The target is ribosome-binding factor A from Synergistota.

Target sequence: MATYRIDRINKEFLRLISEMLQTRIKRAEAAEAVLTRVSVSRDLSYAKVFYTLIDQDGREKVQAVLDSAAGPLRSMLGKEMHLRTIPELHFCYDDSENKARAMDELLDRVAELDARQKAERDARQ

Starting minibinder sequence: DSYKEVLAMAKQIMSKAINFLQMEDPDSEKYKKVLDYLRQVVPIYKELKKNPKKDIKKLLKALKDIAKGMSEVIQ

Modelled complex:
């Protein structure tokens, strides 16, 4: 069941790294990354951590901050997980057009819901 | 540059909210609260992109209040 073990590791890494970026990394730019998936190699030597951004501005700075955080994050993962080998983390910008469109659609949907809720509140008062 | 700092704060709030919502139970109270914060910040982000330099101090105040409230929920 190696496939199921790797899938569970990918999901747990995604959850833990997302939490750590939000709460443990002091550089504010680390919080701009929206993690999309994690792909851990079968031998656990490396993990690709894919991310996207709200927009393209500052992508290079976010990438640099994530690269500098990779070591500290790996150390934190070692403390949280009982793996014999903790992978090296490689942050990869997910530049697929589908992910960019999905982000734009999410933001538009959220904005439309807010406008409807505000209109409904105003109509009741 | 205060505009770029305020814009970055908006993006940071939005990204934190989106990351949290991806992992949280949609039926939980925390999910509902963070989604509401996201709904508040998205219009501010869109306004910043549309009208740079307009009402920057007002928008910064709103973003700080949202960030504080959201951090207490996610915490």
């Amino acid at each position: 069941m190696a496939t199921y073990r790797i899938d569970r590791i990918n999901k747990e890494f995604l959850r833990l790294i997302s939490e750590m970026l939000q709460t443990r990394i002091k550089r504010a730019e680390a919080a701009e990354a929206v993690l999309t998936r994690v792909s851990v190699s079968r031998d656990l030597s490396y993990a690709k951590v894919f991310y996207t951004l709200i927009d393209q501005d500052g992508r290079e700075k976010v990438q640099a901050v994530l690269d500098s955080a990779a070591g500290p994050l790996r150390s934190m993962l070692g403390k949280e997980m009982h793996l014999r080998t903790i992978p090296e983390l490689h942050f990869c910008y997910d530049d697929s057009e589908n992910k960019a469109r999905a982000m734009d659609e999410l933001l538009d949907r959220v904005a439309e819901l807010d406008a409807r809720q505000k209109a409904e509140r105003d109509a009741r008062q | 540059d205060s505009y770029k700092e305020v814009l970055a704060m908006a993006k940071q709030i939005m990204s934190k909210a989106i990351n949290f919502l991806q992992m949280e139970d949609p039926d939980s109270e925390k999910y509902k609260k963070v989604l509401d914060y996201l709904r508040q910040v998205v219009p501010i982000y869109k306004e910043l992109k549309k009208n740079p330099k307009k009402d920057i101090k007002k928008l910064l105040k709103a973003l700080k209040d949202i960030a504080k409230g959201m951090s207490e929920v996610i915490q």

All structures and binding effects here are computed rather than measured, and they may be mistaken.

When it comes to S15W+R39P, predicted binding gets much worse than that of the starting design. In the binder's first helix, S15 rests against target E32 and hydrogen bonds to its backbone. In the second, R39 lies along target V110 and D114 and hydrogen bonds to target Q117. The variant has no reliable bound structure. Tryptophan may crowd the interface and proline may distort its helix, but their effects cannot be separated. Both edits are dropped.

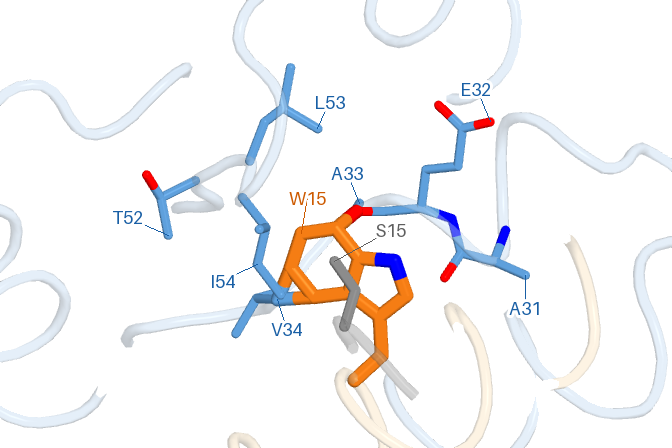
S15W beside target E32, A33 and I54, with the old side chain in gray, the new one in orange and target residues in blue. Only one of the repeated predictions is pictured each time, with dashes for its possible hydrogen bonds; a bond that most other predictions lack is treated as absent in the text.

Introducing K11R+K46V is predicted to lower binding. Binder K11 touches target I54, forms a salt bridge with target D55 and hydrogen bonds to the backbone of target D57. Arginine bridges target E32 and D55 but gives up the other partners, so keeping the charge does not keep the contacts. Binder position 46 only grazes the target either way. The shift at 11 is a plausible cause, and the starting design stays.

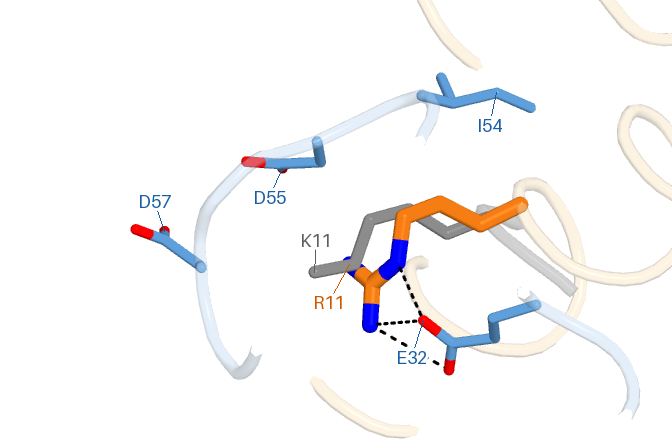
K11R with target E32, I54, D55 and D57.

Against the target, the M9L+S15A variant is predicted to perform better than the starting design. Binder position 9 has no lasting target contact before or after. A15 still sits against target E32, without serine's backbone hydrogen bond. Binder K11 gains a salt bridge to target E32, binder Q12 moves from target E32 to A31, and binder Q22 gains a hydrogen bond to the backbone of target L35. Small, helix-favoring alanine may seat the helix better, though M9L could contribute. Both edits are carried forward.

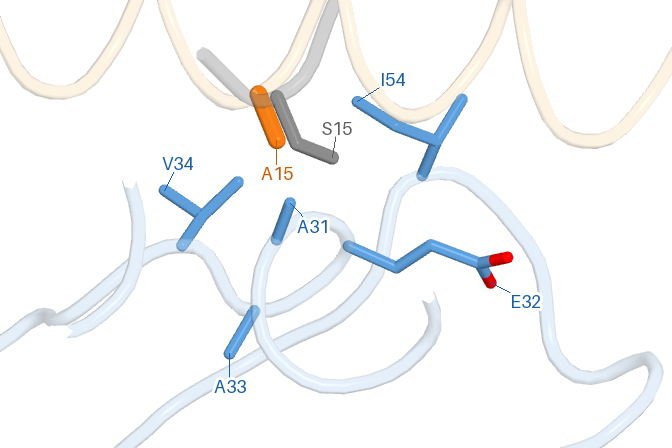
S15A with target A31, E32, A33, V34 and I54.

Predicted binding by the N19L+L38F+K49E variant trails far behind that of the best design so far. No dependable pose emerges, but the old contacts suggest reasons. Binder N19 hydrogen bonds to the backbone of target A33 and L35, which a leucine side chain cannot do. L38F adds bulk against target V110, and K49E puts a negative charge where lysine pairs with target D55 and D57.

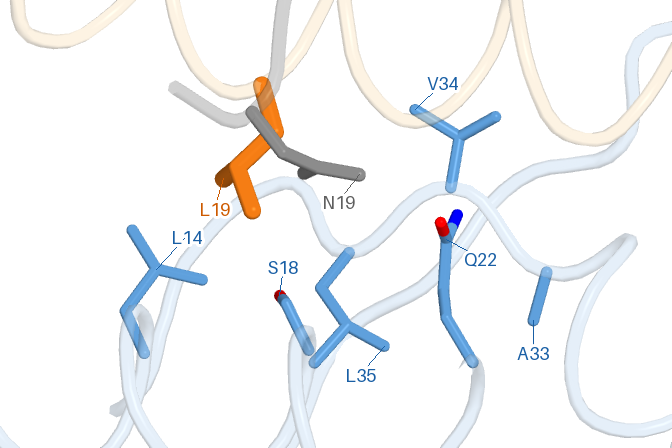
N19L with target S18, A33, V34 and L35.

Under A8L+Q12S+A15P, the binder's predicted affinity moves sharply downward. These positions line one face of the first helix, where A8 brushes target E32, Q12 meets target A31 and A15 rests on target E32. The variant cannot be placed with confidence. Proline lacks the backbone NH that a helix needs and is a natural suspect, although the bulkier leucine and shorter serine could also matter.

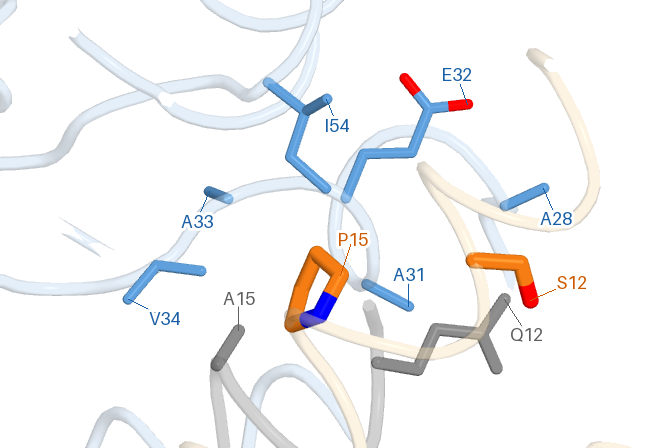
A15P and Q12S with target A28, A31 and E32.

Now, when it comes to K11A+K16R+V42A, modelled binding gets worse. Alanine at binder position 11 loses the salt bridges to target E32 and D55 and the hydrogen bond to target D57. Binder V42 nestles against target L107 and V110, whereas A42 hardly reaches the former. R16 keeps lysine's contact with target Q22. Binder Y45 also loses its hydrogen bond to target D55. The shortened side chains probably cost more than a new salt bridge from binder R39 to target D114 returns.

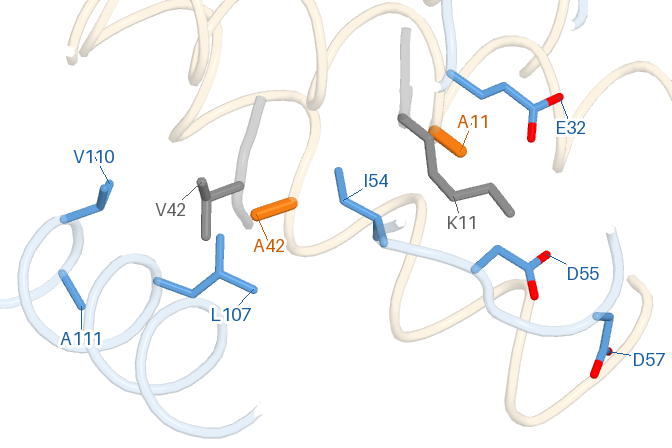
K11A and V42A with target E32, D55, D57, L107 and V110.

Introducing R39K is expected to leave binding about intact. Lysine keeps the contact with target V110 and adds one with target L113. Both arginine and lysine carry a positive charge on a long, flexible hydrocarbon stem, which may be why either suits this nonpolar stretch of target helix. With no clear gain, R39 stays.

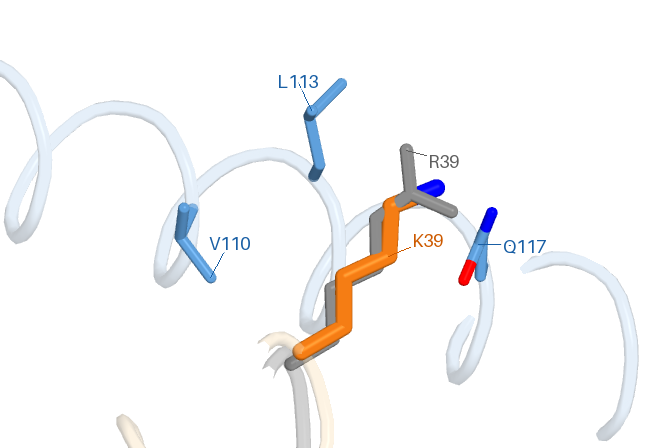
R39K with target V110, L113 and Q117.

Against the target, the Q12N variant is predicted to perform far worse than the best design so far. Asparagine, a methylene shorter, still touches target A31 and even adds a hydrogen bond to the backbone of target E32. On the binder's second helix, L35 gains contact with target V110 while V42 loses it, and K46 leaves target A111. The binder may sit differently, but these small changes do not explain so large a drop.

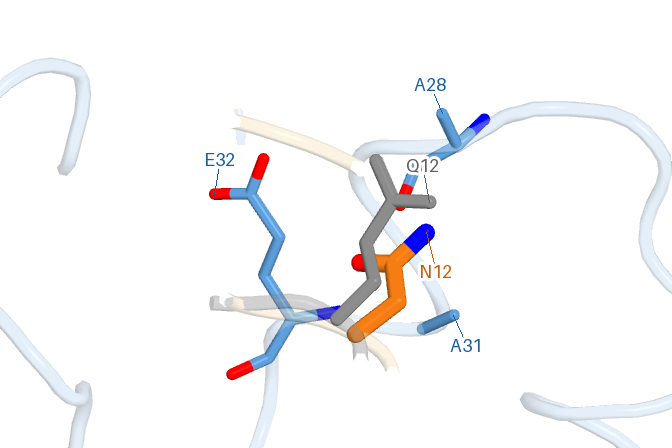
Q12N with target A28, A31 and E32.

Computed binding by the Y45L variant falls far short of that of the best design so far. From the binder's second helix, Y45 lays its ring against target I54 and hydrogen bonds to target D55. With leucine, no trustworthy complex forms. This single edit suggests that being hydrophobic is not enough here, and that the ring's reach and flat surface, or its hydroxyl, are needed.

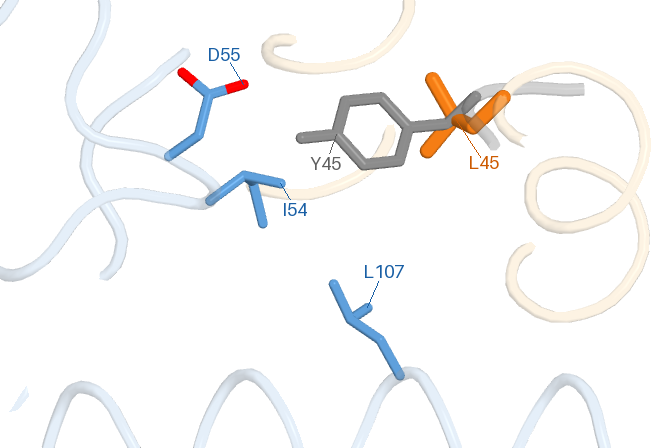
Y45L laid onto the earlier design's pose, with target I54, D55 and L107.

Under K11R+I18E+Y45F, predicted affinity drops steeply. The variant has no reliable pose. Binder I18 normally fits among target V34, M103 and L106, a nonpolar patch where burying a glutamate should be costly. K11R alters a side chain that pairs with target E32 and D55, and Y45F removes a hydroxyl that bonds to target D55. Chemistry points to I18E, but the variant does not isolate it.

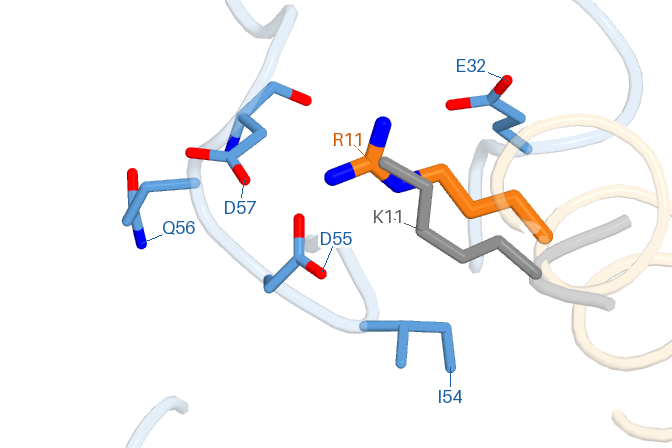
K11R laid onto the earlier design's pose, with target E32, I54, D55 and D57.

When it comes to M14D+A15S+N19R, predicted binding gets much worse. The bound arrangement is uncertain, so only the old contacts can guide an explanation. M14D puts a charge where methionine meets the nonpolar target residues I54 and L107. N19R swaps a compact amide, bonded to the backbone of target A33 and L35, for a long cation that may not fit. A15S restores the starting serine beside target E32. All three could contribute.

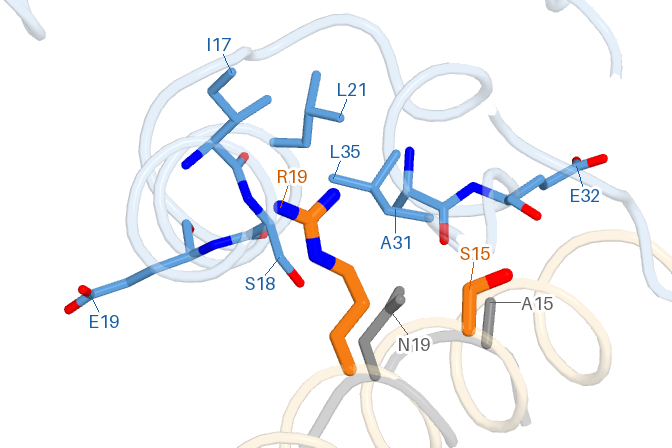
A15S and N19R laid onto the earlier design's pose, with target S18, A31, E32 and L35.

Introducing Q12A+K16Q+R39N is predicted to lower binding greatly. Each edited residue keeps its partner: A12 touches target A31, Q16 touches target Q22, and N39 touches target V110 and now D114. Elsewhere, binder Q22 loses its hydrogen bond to target L35, and binder K46 leaves target A111. These changes hardly account for the size of the loss. Shortening Q12 may matter, as with Q12N, and so may removing positive charge.

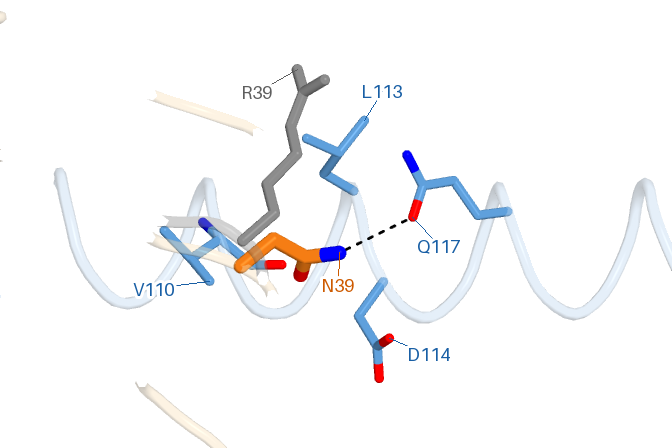
R39N with target V110, L113, D114 and Q117.

Against the target, the K16R variant is modelled as roughly on par with the best design so far. Arginine leans on target Q22 as lysine does, while binder N19 picks up target S18 and binder R39 picks up target L113. This suggests that the loss with K11A+K16R+V42A comes from one or both alanines. K16 stays.

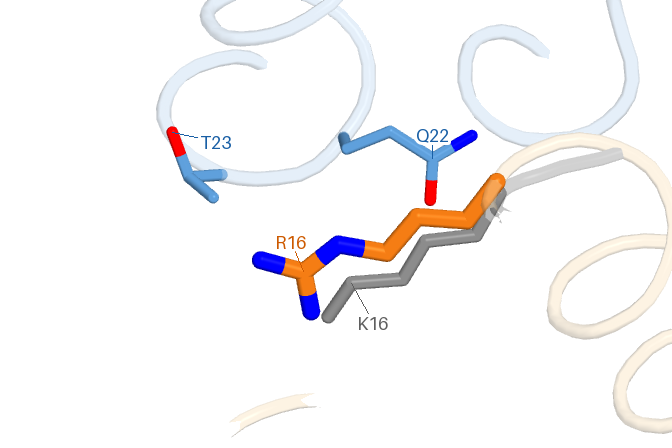
K16R with target Q22 and T23.

Predicted binding by the A8S variant surpasses that of the best design so far. Early in the binder's first helix, A8 only skims target E32, whereas serine's hydroxyl hydrogen bonds to it. A small donor appears well suited to this acidic neighbor, enough to outweigh the contacts that binder V42 and K46 lose with target V110 and A111, respectively. A8S is carried forward.

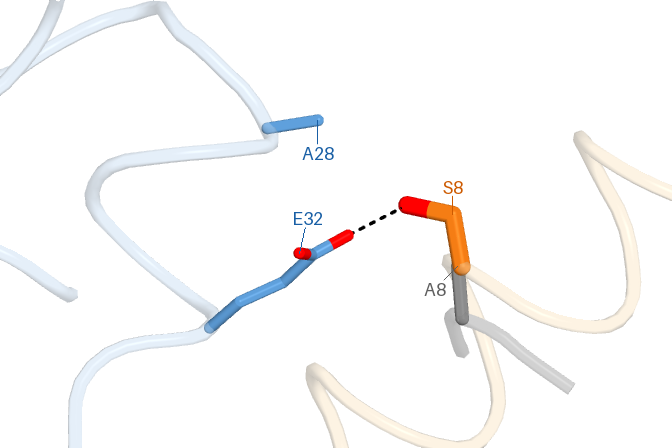
A8S with target A28 and E32.

Under M23L+K46D+A67S, predicted affinity moves upward. Binder M23 touches target L14 and R15, and leucine keeps only the latter. Binder positions 46 and 67, in the second and third helices, have no lasting target contact before or after. Binder L38 gains contact with target L107, which may reflect snugger nonpolar packing, but the contacts do not reveal which edit helps. All three are carried forward.

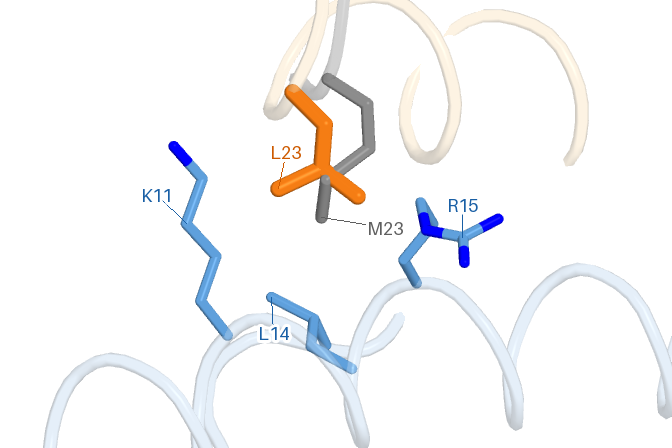
M23L with target K11, L14 and R15.

Now, when it comes to K11L+A15R+Y45R, computed binding gets far worse. No convincing pose is found. Leucine cannot replace the salt bridge from binder K11 to target D55. Arginine at 15 needs much more room than alanine does against target E32, and at 45 it removes the ring that covers target I54. Nearby acidic residues do not seem enough to rescue these added positive charges.

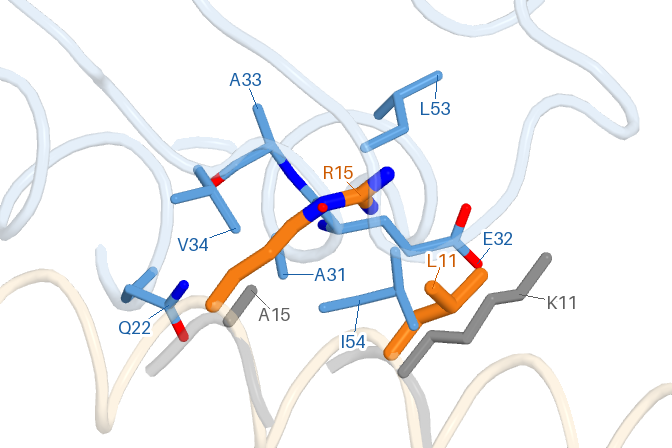
K11L and A15R laid onto the earlier design's pose, with target A31, E32 and I54.

Introducing V42T is predicted to leave binding essentially unchanged. Binder V42 rests on target V110, while the similarly shaped but more polar threonine only brushes target L107 and V110. Looser contact at no clear cost suggests that this position plays a supporting part. V42 is retained.

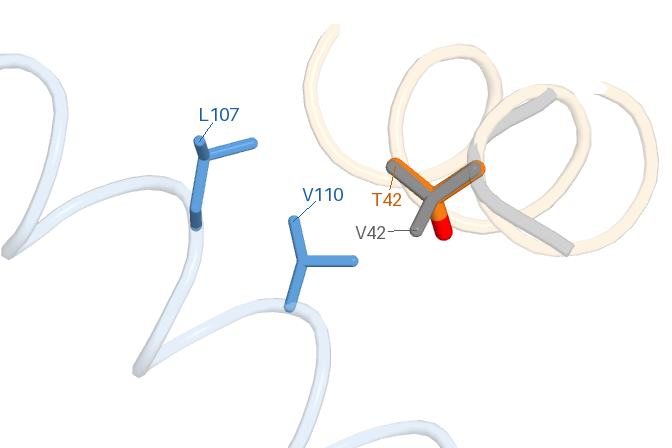
V42T with target L107 and V110.

Against the target, the S8T variant is expected to perform much worse than the best design so far. Threonine keeps a hydroxyl but loses the hydrogen bond to target E32. Binder K11 stops packing against target E32 and I54, although it gains a salt bridge to the former, and binder Q12 trades packing against target A28 for a backbone hydrogen bond. The extra methyl may turn the hydroxyl away and unsettle its neighbors, and threonine also suits helices poorly. S8 stays.

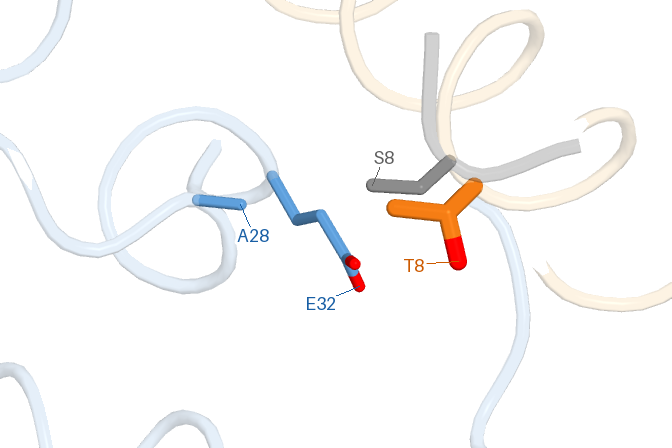
S8T with target A28 and E32.

Predicted binding by the K16H+Y45F variant resembles that of the best design so far. H16 keeps the contact with target Q22 and adds a hydrogen bond to it. F45 still covers target I54 but cannot bond to target D55, and binder I18 replaces binder K11 against target I54. Set beside Y45L, this suggests that the ring matters more than the hydroxyl, though histidine could be offsetting a loss. Neither edit is kept.

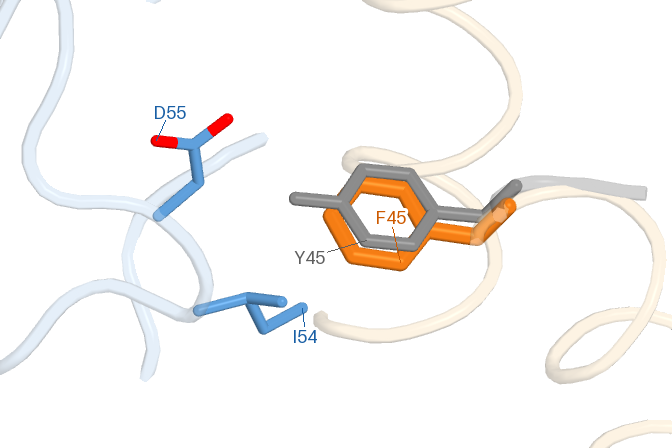
Y45F with target I54 and D55.

The best design overall carries A8S+M9L+S15A+M23L+K46D+A67S. It is predicted to bind far better than the starting design, and its interface is modelled with confidence.

Final sequence: DSYKEVLSLAKQIMAKAINFLQLEDPDSEKYKKVLDYLRQVVPIYDELKKNPKKDIKKLLKALKDISKGMSEVIQ

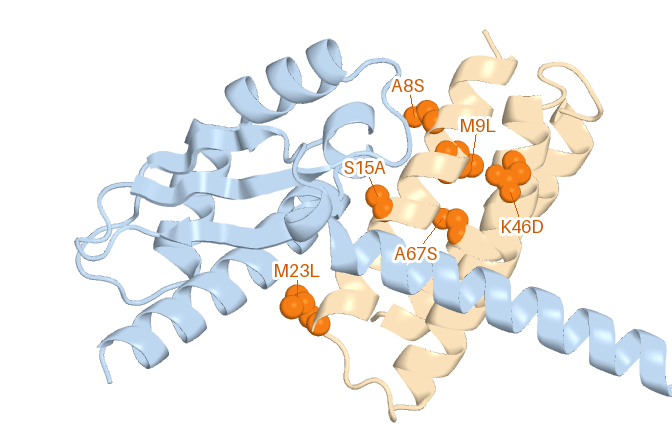
The whole final complex, with the target in pale blue, the binder in pale orange and side chains that differ from the start as orange spheres.

The predictions favor a binder whose first two helices cover the target's nonpolar surface and meet its acidic residues with well-placed polar groups. Binder M14 and Y45 cover target I54, binder I18 fits among target V34, M103 and L106, and binder L35, L38 and V42 gather around target V110. An aromatic ring is favored at 45, while 42 tolerates threonine.

Near target A31 and E32, size appears critical: the predictions favor serine at binder position 8, glutamine at 12 and, less directly, alanine at 15. Binder K11 and K49 supply positive charge beside target D55, and the amides of binder N19 and Q22 bond to the backbone around target L35. Binder positions 16 and 39 accept either lysine or arginine.

The clearest edits to avoid are S8T, Q12N and Y45L, each predicted to weaken binding greatly on its own. Combined edits also argue, less certainly, against proline within the helices, acidic residues at binder positions 14, 18 and 49, bulk at 15, and replacing K11 or N19.